User: The target is an HTH LysR-type domain-containing protein from Pararhodobacter oceanensis: MNDAQRDYDIARLRTFVAIVKTGDLQAAAEQLKTSHAQVSVRLRSLEDHWGVELFKRTPSGMILTAAGAALLPKARAILAESNPNPIRKRHDPGG
The starting nanobody is: QVQLQESGGGLVQAGGSLRLSCAASGNIVSTYRMGWYRQAPGKEREFVAAIKYNGNTYYADSVKGRFTISRDNAKNTVYLQMNSLKPEDTAVYYCASGAGEYWGQGTQVTVSS

Predicted structure:
């Protein structure tokens, strides 16, 4: 897997986890500092890839489906492995 | 691994009030959507109220005006103030985080007529 493809795969998983945490697409976009449209595209890309819906849309927000609940621990594990320093929290400005 | 612990349930007469608490073991209440759900015997679990990370609140129509969700970020705790209780509010009440990632064990609320 090349760096560009890995970065895209990680972005999709971060988006999935943000939706799980916040319960809706707009709130996930705000936390990720990206657009609602980009969040929606990433979620659809994951759902198309797996051939399943990951969330059920309800009037109160997004709720994990069984497939989404099954993906979640795998997504968290992958994201934890991609954290370059999981013990030390980043507090310095980038670059 | 986050654990959610509900408390404050009990038996109350119709028209009465109860306050439920949900303590989280991790520092998630300020960044996660937190919600209350309930399940009566023989019925599906239903949404009651939620508070989003930005503080905005949302309620099921059946509880609007009677129930108030709130939080204390410093105590990592979410509350459900339940006023003007009716027998149809009788259920086990569950706290949940996010899109249903973590669930508490539930606390029984029984409203007698």
């Amino acid at each position: 897997m090349n760096d560009a493809q890995r970065d895209y795969d990680i972005a999709r998983l971060r988006t999935f986890v943000a939706i799980v945490k916040t319960g809706d697409l707009q709130a996930a976009a705000e936390q990720l500092k990206t657009s609602h449209a980009q969040v929606s595209v990433r979620l659809r890309s994951l759902e198309d890839h797996w051939g399943v819906e990951l969330f059920k849309r309800t009037p109160s927000g997004m709720i994990l489906t069984a497939a989404g609940a099954a993906l979640l621990p795998k997504a968290r594990a992958i994201l934890a492995e991609s954290n370059p320093n999981p013990i030390r929290k980043r507090h310095d400005p980038g670059g | 691994q986050v654990q959610l612990q509900e408390s404050g349930g009990g038996l109350v007469q119709a028209g009465g009030s109860l306050r439920l608490s949900c303590a989280a073991s991790g520092n998630i209440v300020s960044t996660y959507r937190m919600g209350w759900y309930r399940q009566a015997p023989g019925k599906e679990r239903e949404f009651v109220a939620a508070i989003k990370y930005n503080g905005n609140t949302y309620y099921a129509d059946s509880v609007k005006g009677r129930f108030t969700i709130s939080r204390d970020n410093a105590k990592n705790t979410v509350y459900l103030q339940m006023n003007s209780l009716k027998p149809e509010d009788t259920a086990v009440y569950y706290c949940a985080s996010g899109a249903g990632e973590y669930w508490g064990q539930g606390t029984q609320v029984t409203v007698s007529s």
Where do they meet?

Model: The nanobody covers the target's helical residues Val20, Lys21, Glu30 and Arg76, loops around Asp24 and Ser60, and the Met62–Leu64 strand. Numbering is sequential along each chain, not an antibody scheme. All structures and binding effects here are model predictions, untested by any assay.

User: In the binder's CDR3, Ala99 makes backbone hydrogen bonds with target Val20 and Leu64 and packs against Val20, Phe55 and Ile63. What does A99G do?

Model: It is predicted to bind more weakly, with no reliable pose. Glycine probably leaves a hydrophobic hollow empty and loosens the bonded backbone.

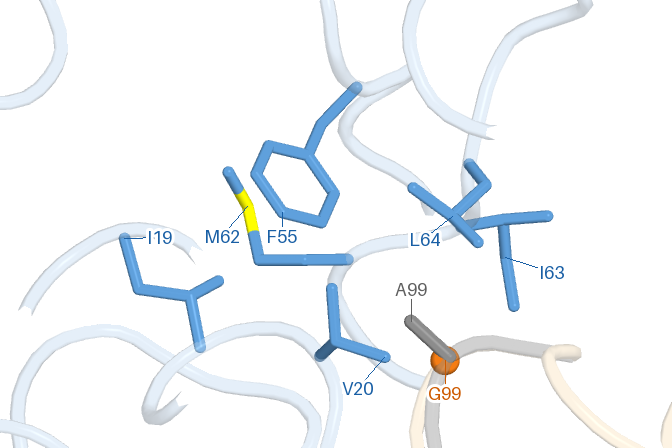
A99G near target Val20, Phe55 and Ile63, with the old side chain gray, the new one orange and target residues blue. In every panel, a dashed line is a polar contact in that particular model; the discussion ignores those that don't recur across predictions.

User: And K52L/G98N? Binder Lys52 forms a salt bridge with target Asp24, while Gly98 grazes Val20 and Lys21.

Model: The pair is computed to be strongly unfavorable, and its placement is uncertain. The lost charge, crowding at 98, or both could be responsible.

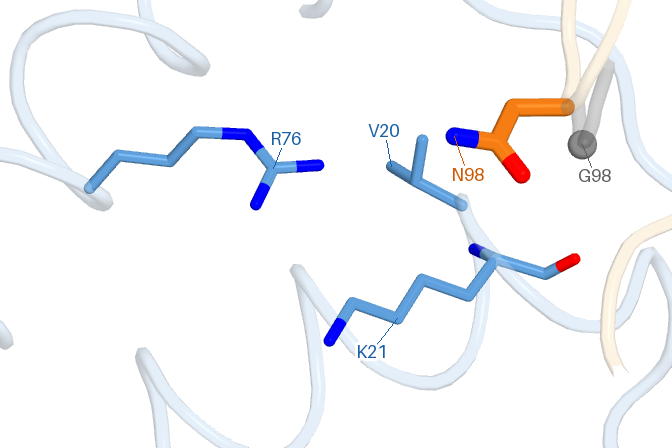
G98N beside target Val20, Lys21 and Arg76.

User: Binder Tyr32 rests on target Lys21 and hydrogen-bonds to Arg76; Tyr58 rests on Ser60. How does Y32N/Y58A fare?

Model: It is predicted to bind more tightly and becomes the incumbent. Asn32 still packs against Lys21, while Ala58 has no consistent contact. The contacts don't explain the gain, and neither substitution can be credited alone.

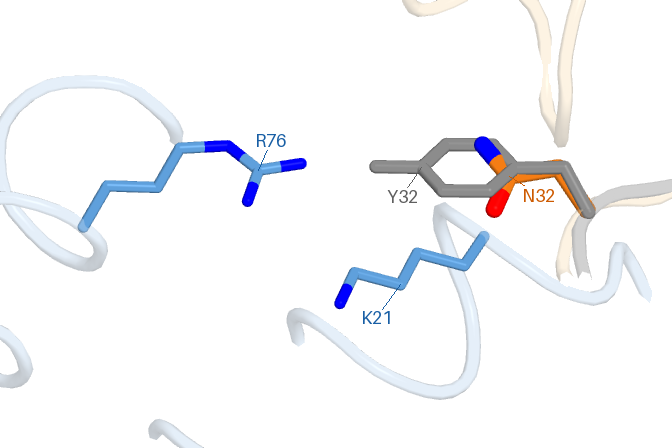
Y32N with target Lys21 and Arg76.

User: What about T31F/G98Y? Binder Thr31 has a backbone hydrogen bond to target Gln31, and Gly98 skims Val20 and Lys21.

Model: This variant is heavily disfavored by the calculation, which settles on no pose. Either ring may be too bulky for its position.

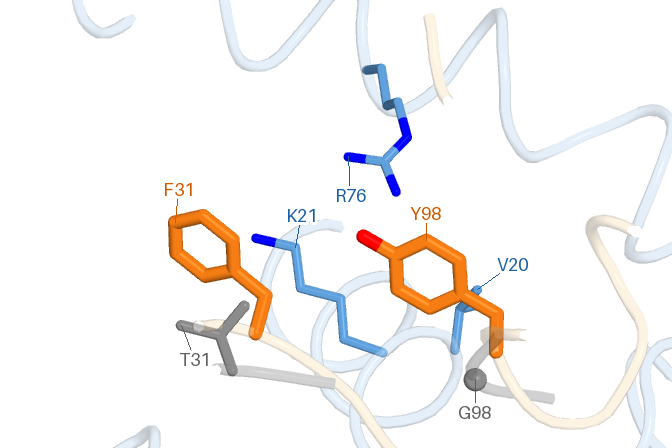
T31F/G98Y laid onto the earlier pose, with target Val20, Lys21 and Arg76.

User: Binder Gly100 lightly touches target Ile63 and Leu64. What happens with G100A?

Model: It is computed to be unfavorable. Ala100 packs against Ile63, but the loop may need glycine's backbone freedom more than that contact.

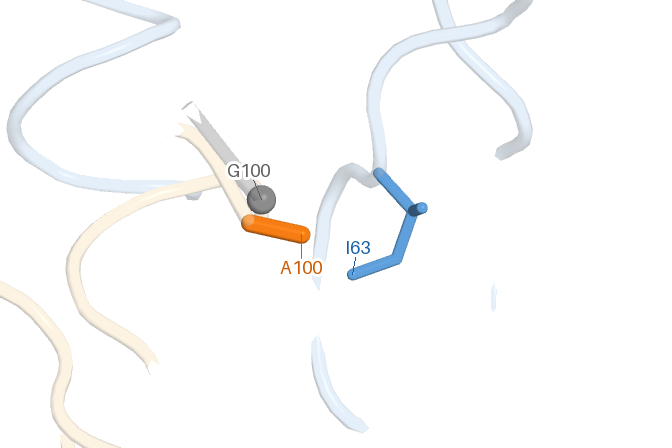
G100A next to target Ile63.

User: Ala50, in CDR2, has no lasting contact with the target. What does A50G do?

Model: It is predicted to bind much more tightly and is the new incumbent. Gly50 only brushes target Ser60, but CDR1 shifts. Binder Arg33 switches its backbone partner from Lys21 to Thr22, Asn32 bonds to the Lys21 backbone, and Thr31 releases Gln31. Removing the methyl plausibly lets the binder settle differently against the target's loops.

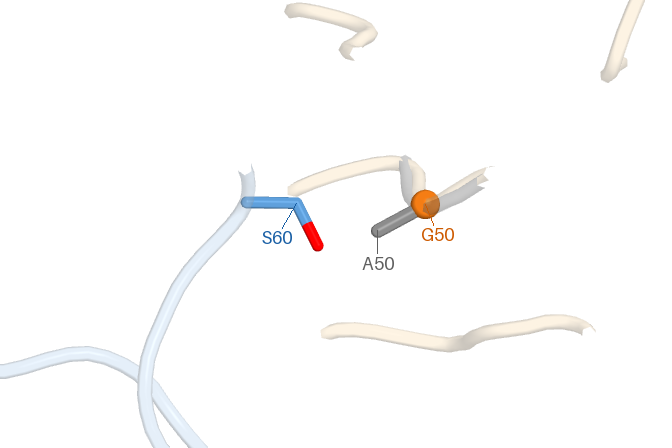
A50G near target Ser60, with the old binder laid onto the new pose.

User: Binder Asn32 now has that hydrogen bond and packs against target Lys21 and Thr22. And N32R?

Model: It is predicted to be very damaging. Arg32 lies near the target's positive Lys21 and Arg76, so repulsion is a likely cause. Binder Arg33 also loses its backbone bond with Thr22.

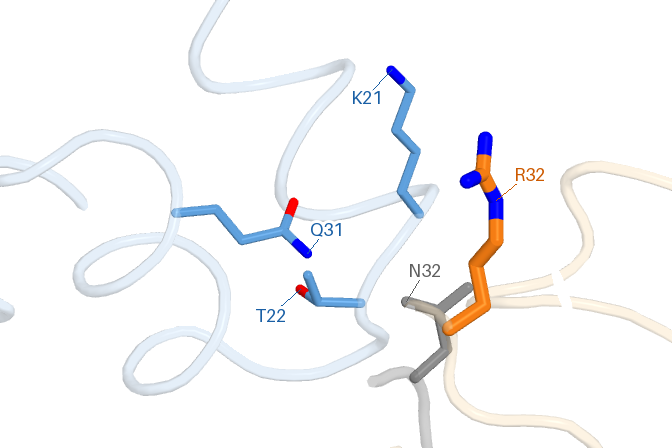
N32R among target Lys21, Thr22 and Gln31.

User: How about R33H/A99M? Binder Arg33 hydrogen-bonds with target Thr22, Thr58, Ser60 and Met62, and Ala99 nestles among Val20, Phe55, Met62 and Ile63.

Model: The calculation strongly disfavors it and yields no dependable pose. Histidine may miss arginine's partners, and methionine may overfill the hollow.

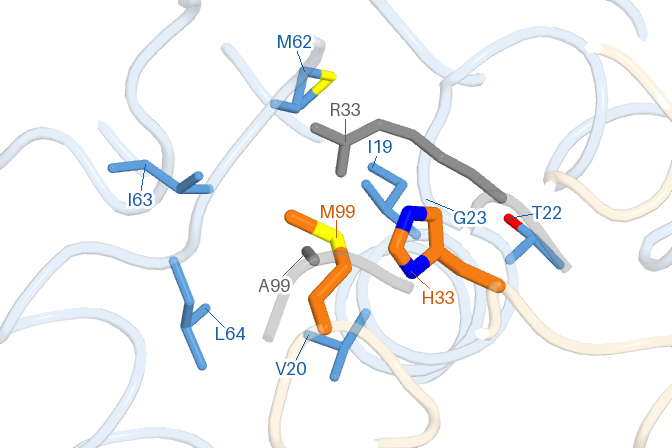
R33H/A99M with target Val20, Thr22, Met62 and Ile63.

User: R33Y/E101A alters the same arginine, plus binder Glu101, which packs against target Val20 and forms a salt bridge with Arg76. What is the result?

Model: Predicted binding is far weaker, and no clear arrangement emerges. Two charged contact residues go at once, so their costs cannot be separated.

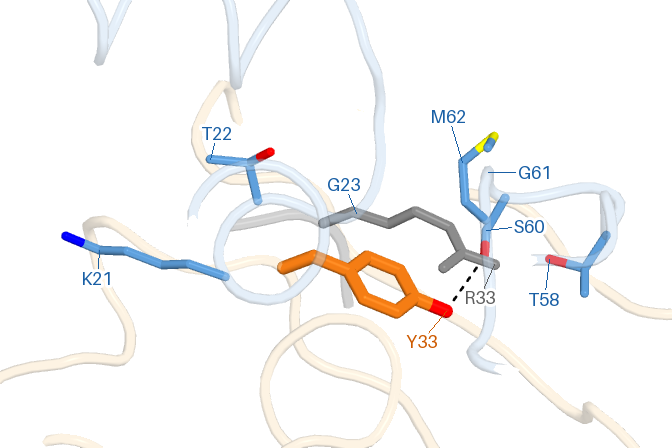
R33Y near target Thr22, Thr58, Ser60 and Met62.

User: And N32D/E101A, changing the binder's contacts with target Lys21 and Thr22 along with its bridge to Arg76?

Model: It is computed to be highly unfavorable. Asp32 forms a salt bridge with Lys21 and binder Tyr102 bonds to Arg76, but Arg33 returns its backbone bond from Thr22 to Lys21. The new contacts apparently cannot offset that shift and the loss of Glu101.

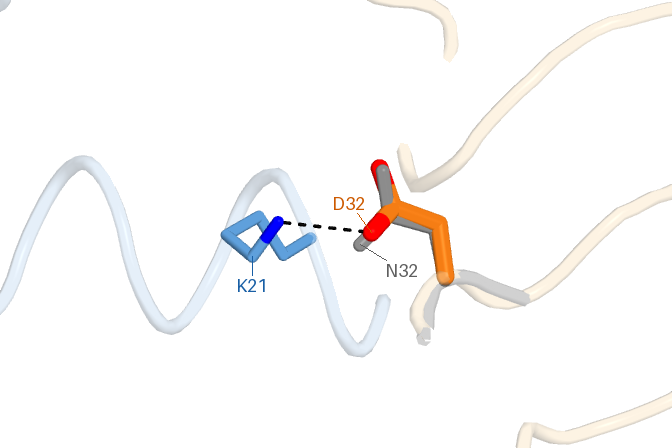
N32D beside target Lys21, with the old binder laid onto the new pose.

User: Binder Gly50 just reaches target Ser60, and Gly100 just reaches Ile63 and Leu64. What does G50N/G100W do?

Model: It is predicted to bind much more weakly. Asn50 bonds to the Ser60 backbone and Trp100 packs against Ile63, yet CDR1 reverts to its earlier backbone bonds. Bulk at either position may undo the fit gained with Gly50.

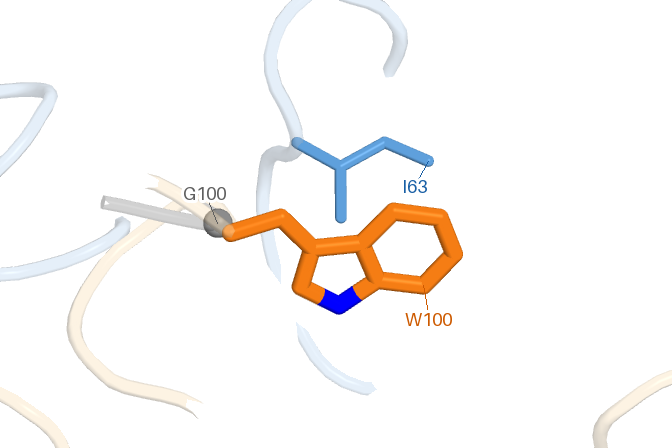
G100W against target Ile63.

User: What about R33S, at the binder arginine that reaches target Thr58, Ser60 and Met62?

Model: The substitution is predicted to be severely damaging. Ser33 bonds only with Lys21 and Thr22, and binder Asn32 loses its hydrogen bond. Serine seems too short to reach the Ser60 loop.

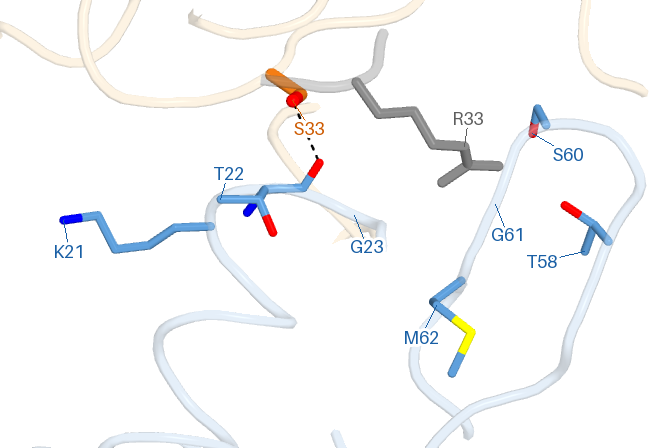
R33S with target Lys21, Thr22, Thr58 and Ser60.

User: And G100D, where the binder's glycine skirts target Ile63 and Leu64?

Model: It is strongly disfavored by the calculation, with no trustworthy pose. Aspartate would put a charge beside hydrophobic residues and, like alanine, restrict the backbone.

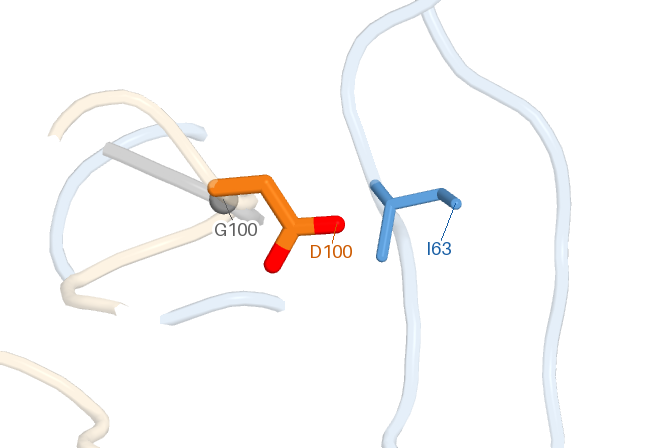
G100D beside target Ile63.

User: Binder Arg33 spans from target Thr22 to the Ser60 loop. How does R33N fare?

Model: It is predicted to be advantageous and takes over as incumbent. Asn33 keeps the Thr22 backbone bond and hydrogen-bonds to Asp24 and the backbones of Gly23 and Ser60, although Asn32 loses its bond to Lys21. The compact amide appears to link both target loops, which serine does not.

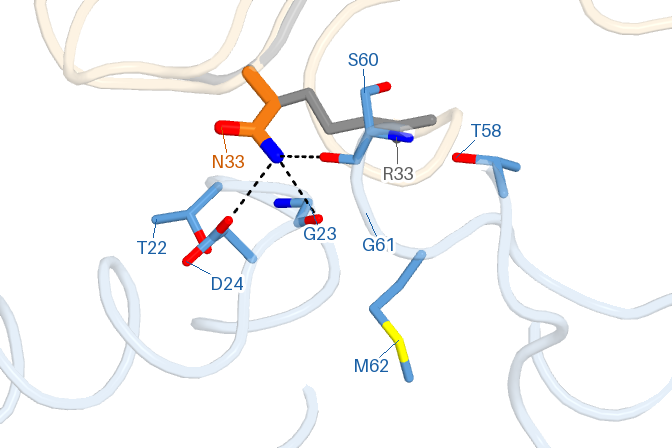
R33N among target Thr22, Gly23, Asp24 and Ser60.

User: What of S97R/A99V? Binder Ser97 grazes target Val20, and Ala99 occupies the hollow by Phe55.

Model: The pair is computed to be very unfavorable, leaving the pose undetermined. Branched valine may not fit, or the long arginine may disturb CDR3.

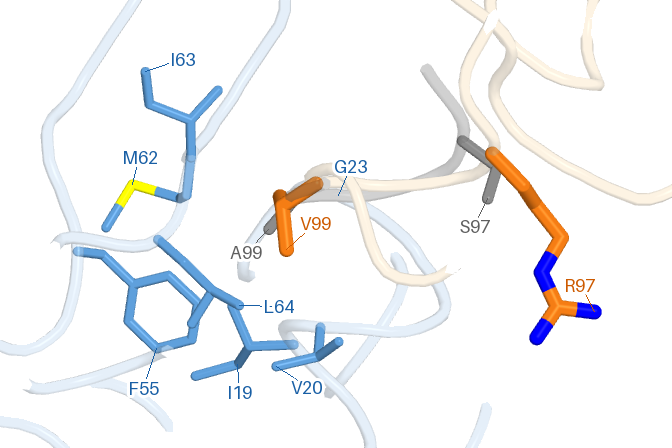
S97R/A99V near target Val20, Phe55, Met62 and Ile63.

User: Binder Gly98 lies lightly against target Val20 through Gly23 and Met62. What does G98L do?

Model: Predicted binding is much weaker, without a credible pose. There is probably no room for a side chain, which also fits the asparagine and tyrosine variants.

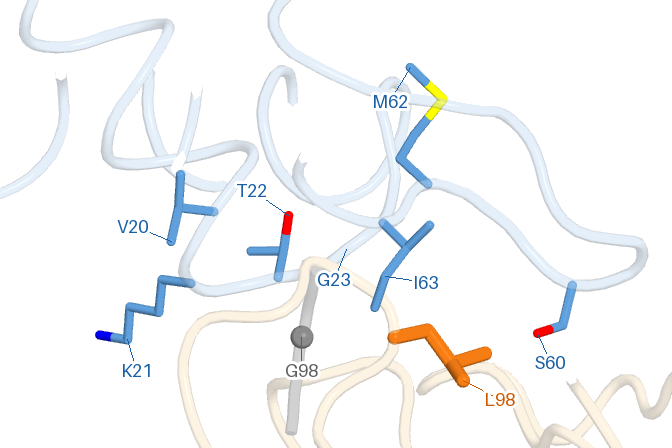
G98L laid onto the earlier pose, with target Val20 through Gly23 and Met62.

User: And G50R/K52R? Binder Gly50 and Lys52 both touch target Ser60, and Lys52 pairs with Asp24.

Model: It is predicted to be highly damaging. Arg52 keeps the salt bridge and Arg50 bonds to the Pro59 backbone, but binder Asn33 loses its bond to Ser60. Crowding at 50 is plausible, though this variant does not isolate it.

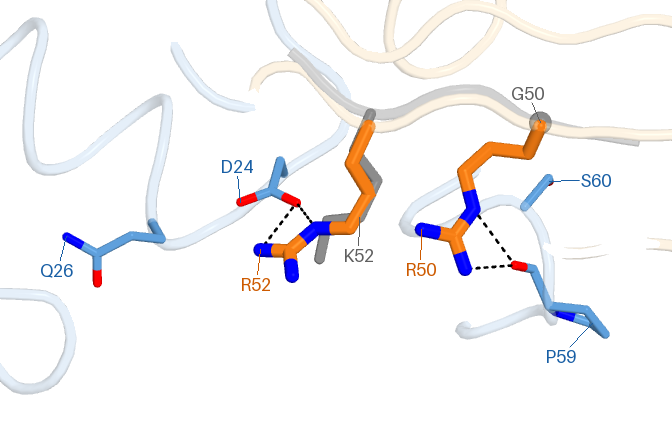
G50R/K52R with target Asp24, Pro59 and Ser60.

User: What happens with A99L, where the binder's methyl meets target Val20, Phe55, Met62 and Ile63?

Model: The calculation disfavors it by a wide margin and cannot place it reliably. Leucine likely overfills the hollow, preventing the backbone bonds to Val20 and Leu64.

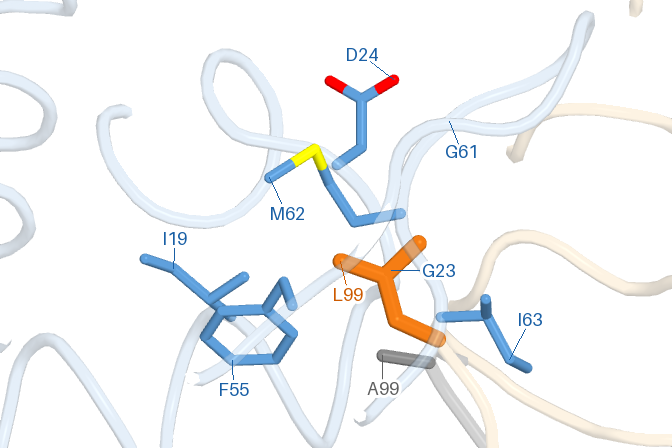
A99L laid onto the earlier pose, with target Phe55, Met62 and Ile63.

User: Which design is best overall?

Model: The one carrying Y32N/R33N/A50G/Y58A, which has a confidently modelled interface and is predicted to bind much more tightly than the start: QVQLQESGGGLVQAGGSLRLSCAASGNIVSTNNMGWYRQAPGKEREFVAGIKYNGNTAYADSVKGRFTISRDNAKNTVYLQMNSLKPEDTAVYYCASGAGEYWGQGTQVTVSS

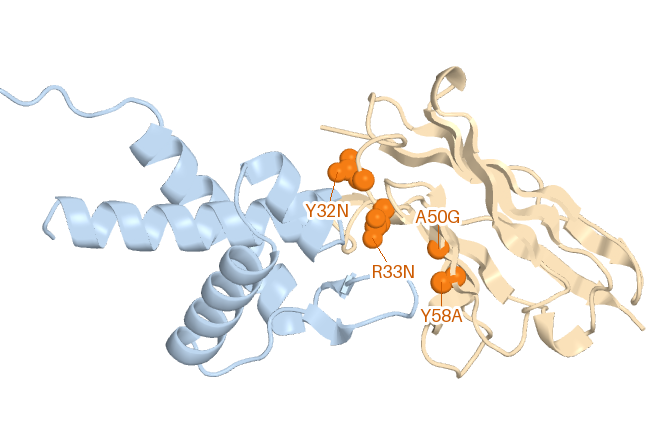
The final complex, with the target pale blue, the binder pale orange and the changed side chains as orange spheres.

User: What does this target want from a binder?

Model: The predictions favor a close fit built on small residues and backbone hydrogen bonds. In the binder's CDR3, that means alanine at 99, bonded to target Val20 and Leu64, between glycines at 98 and 100. They also favor asparagine at 33 to link the Asp24 and Ser60 loops, and glycine at 50. Asn32 and Ala58 are supported only as a pair.

Binder Lys52 and Glu101 supply charges opposite target Asp24 and Arg76, though neither is varied alone. Binder Tyr53 bonds to Glu30 and Phe47 covers the Ser60 loop, both untested by substitution.

The calculations argue against added bulk at 50 or 98–100, glycine at 99, serine at 33, and positive charge at 32 beside target Lys21 and Arg76.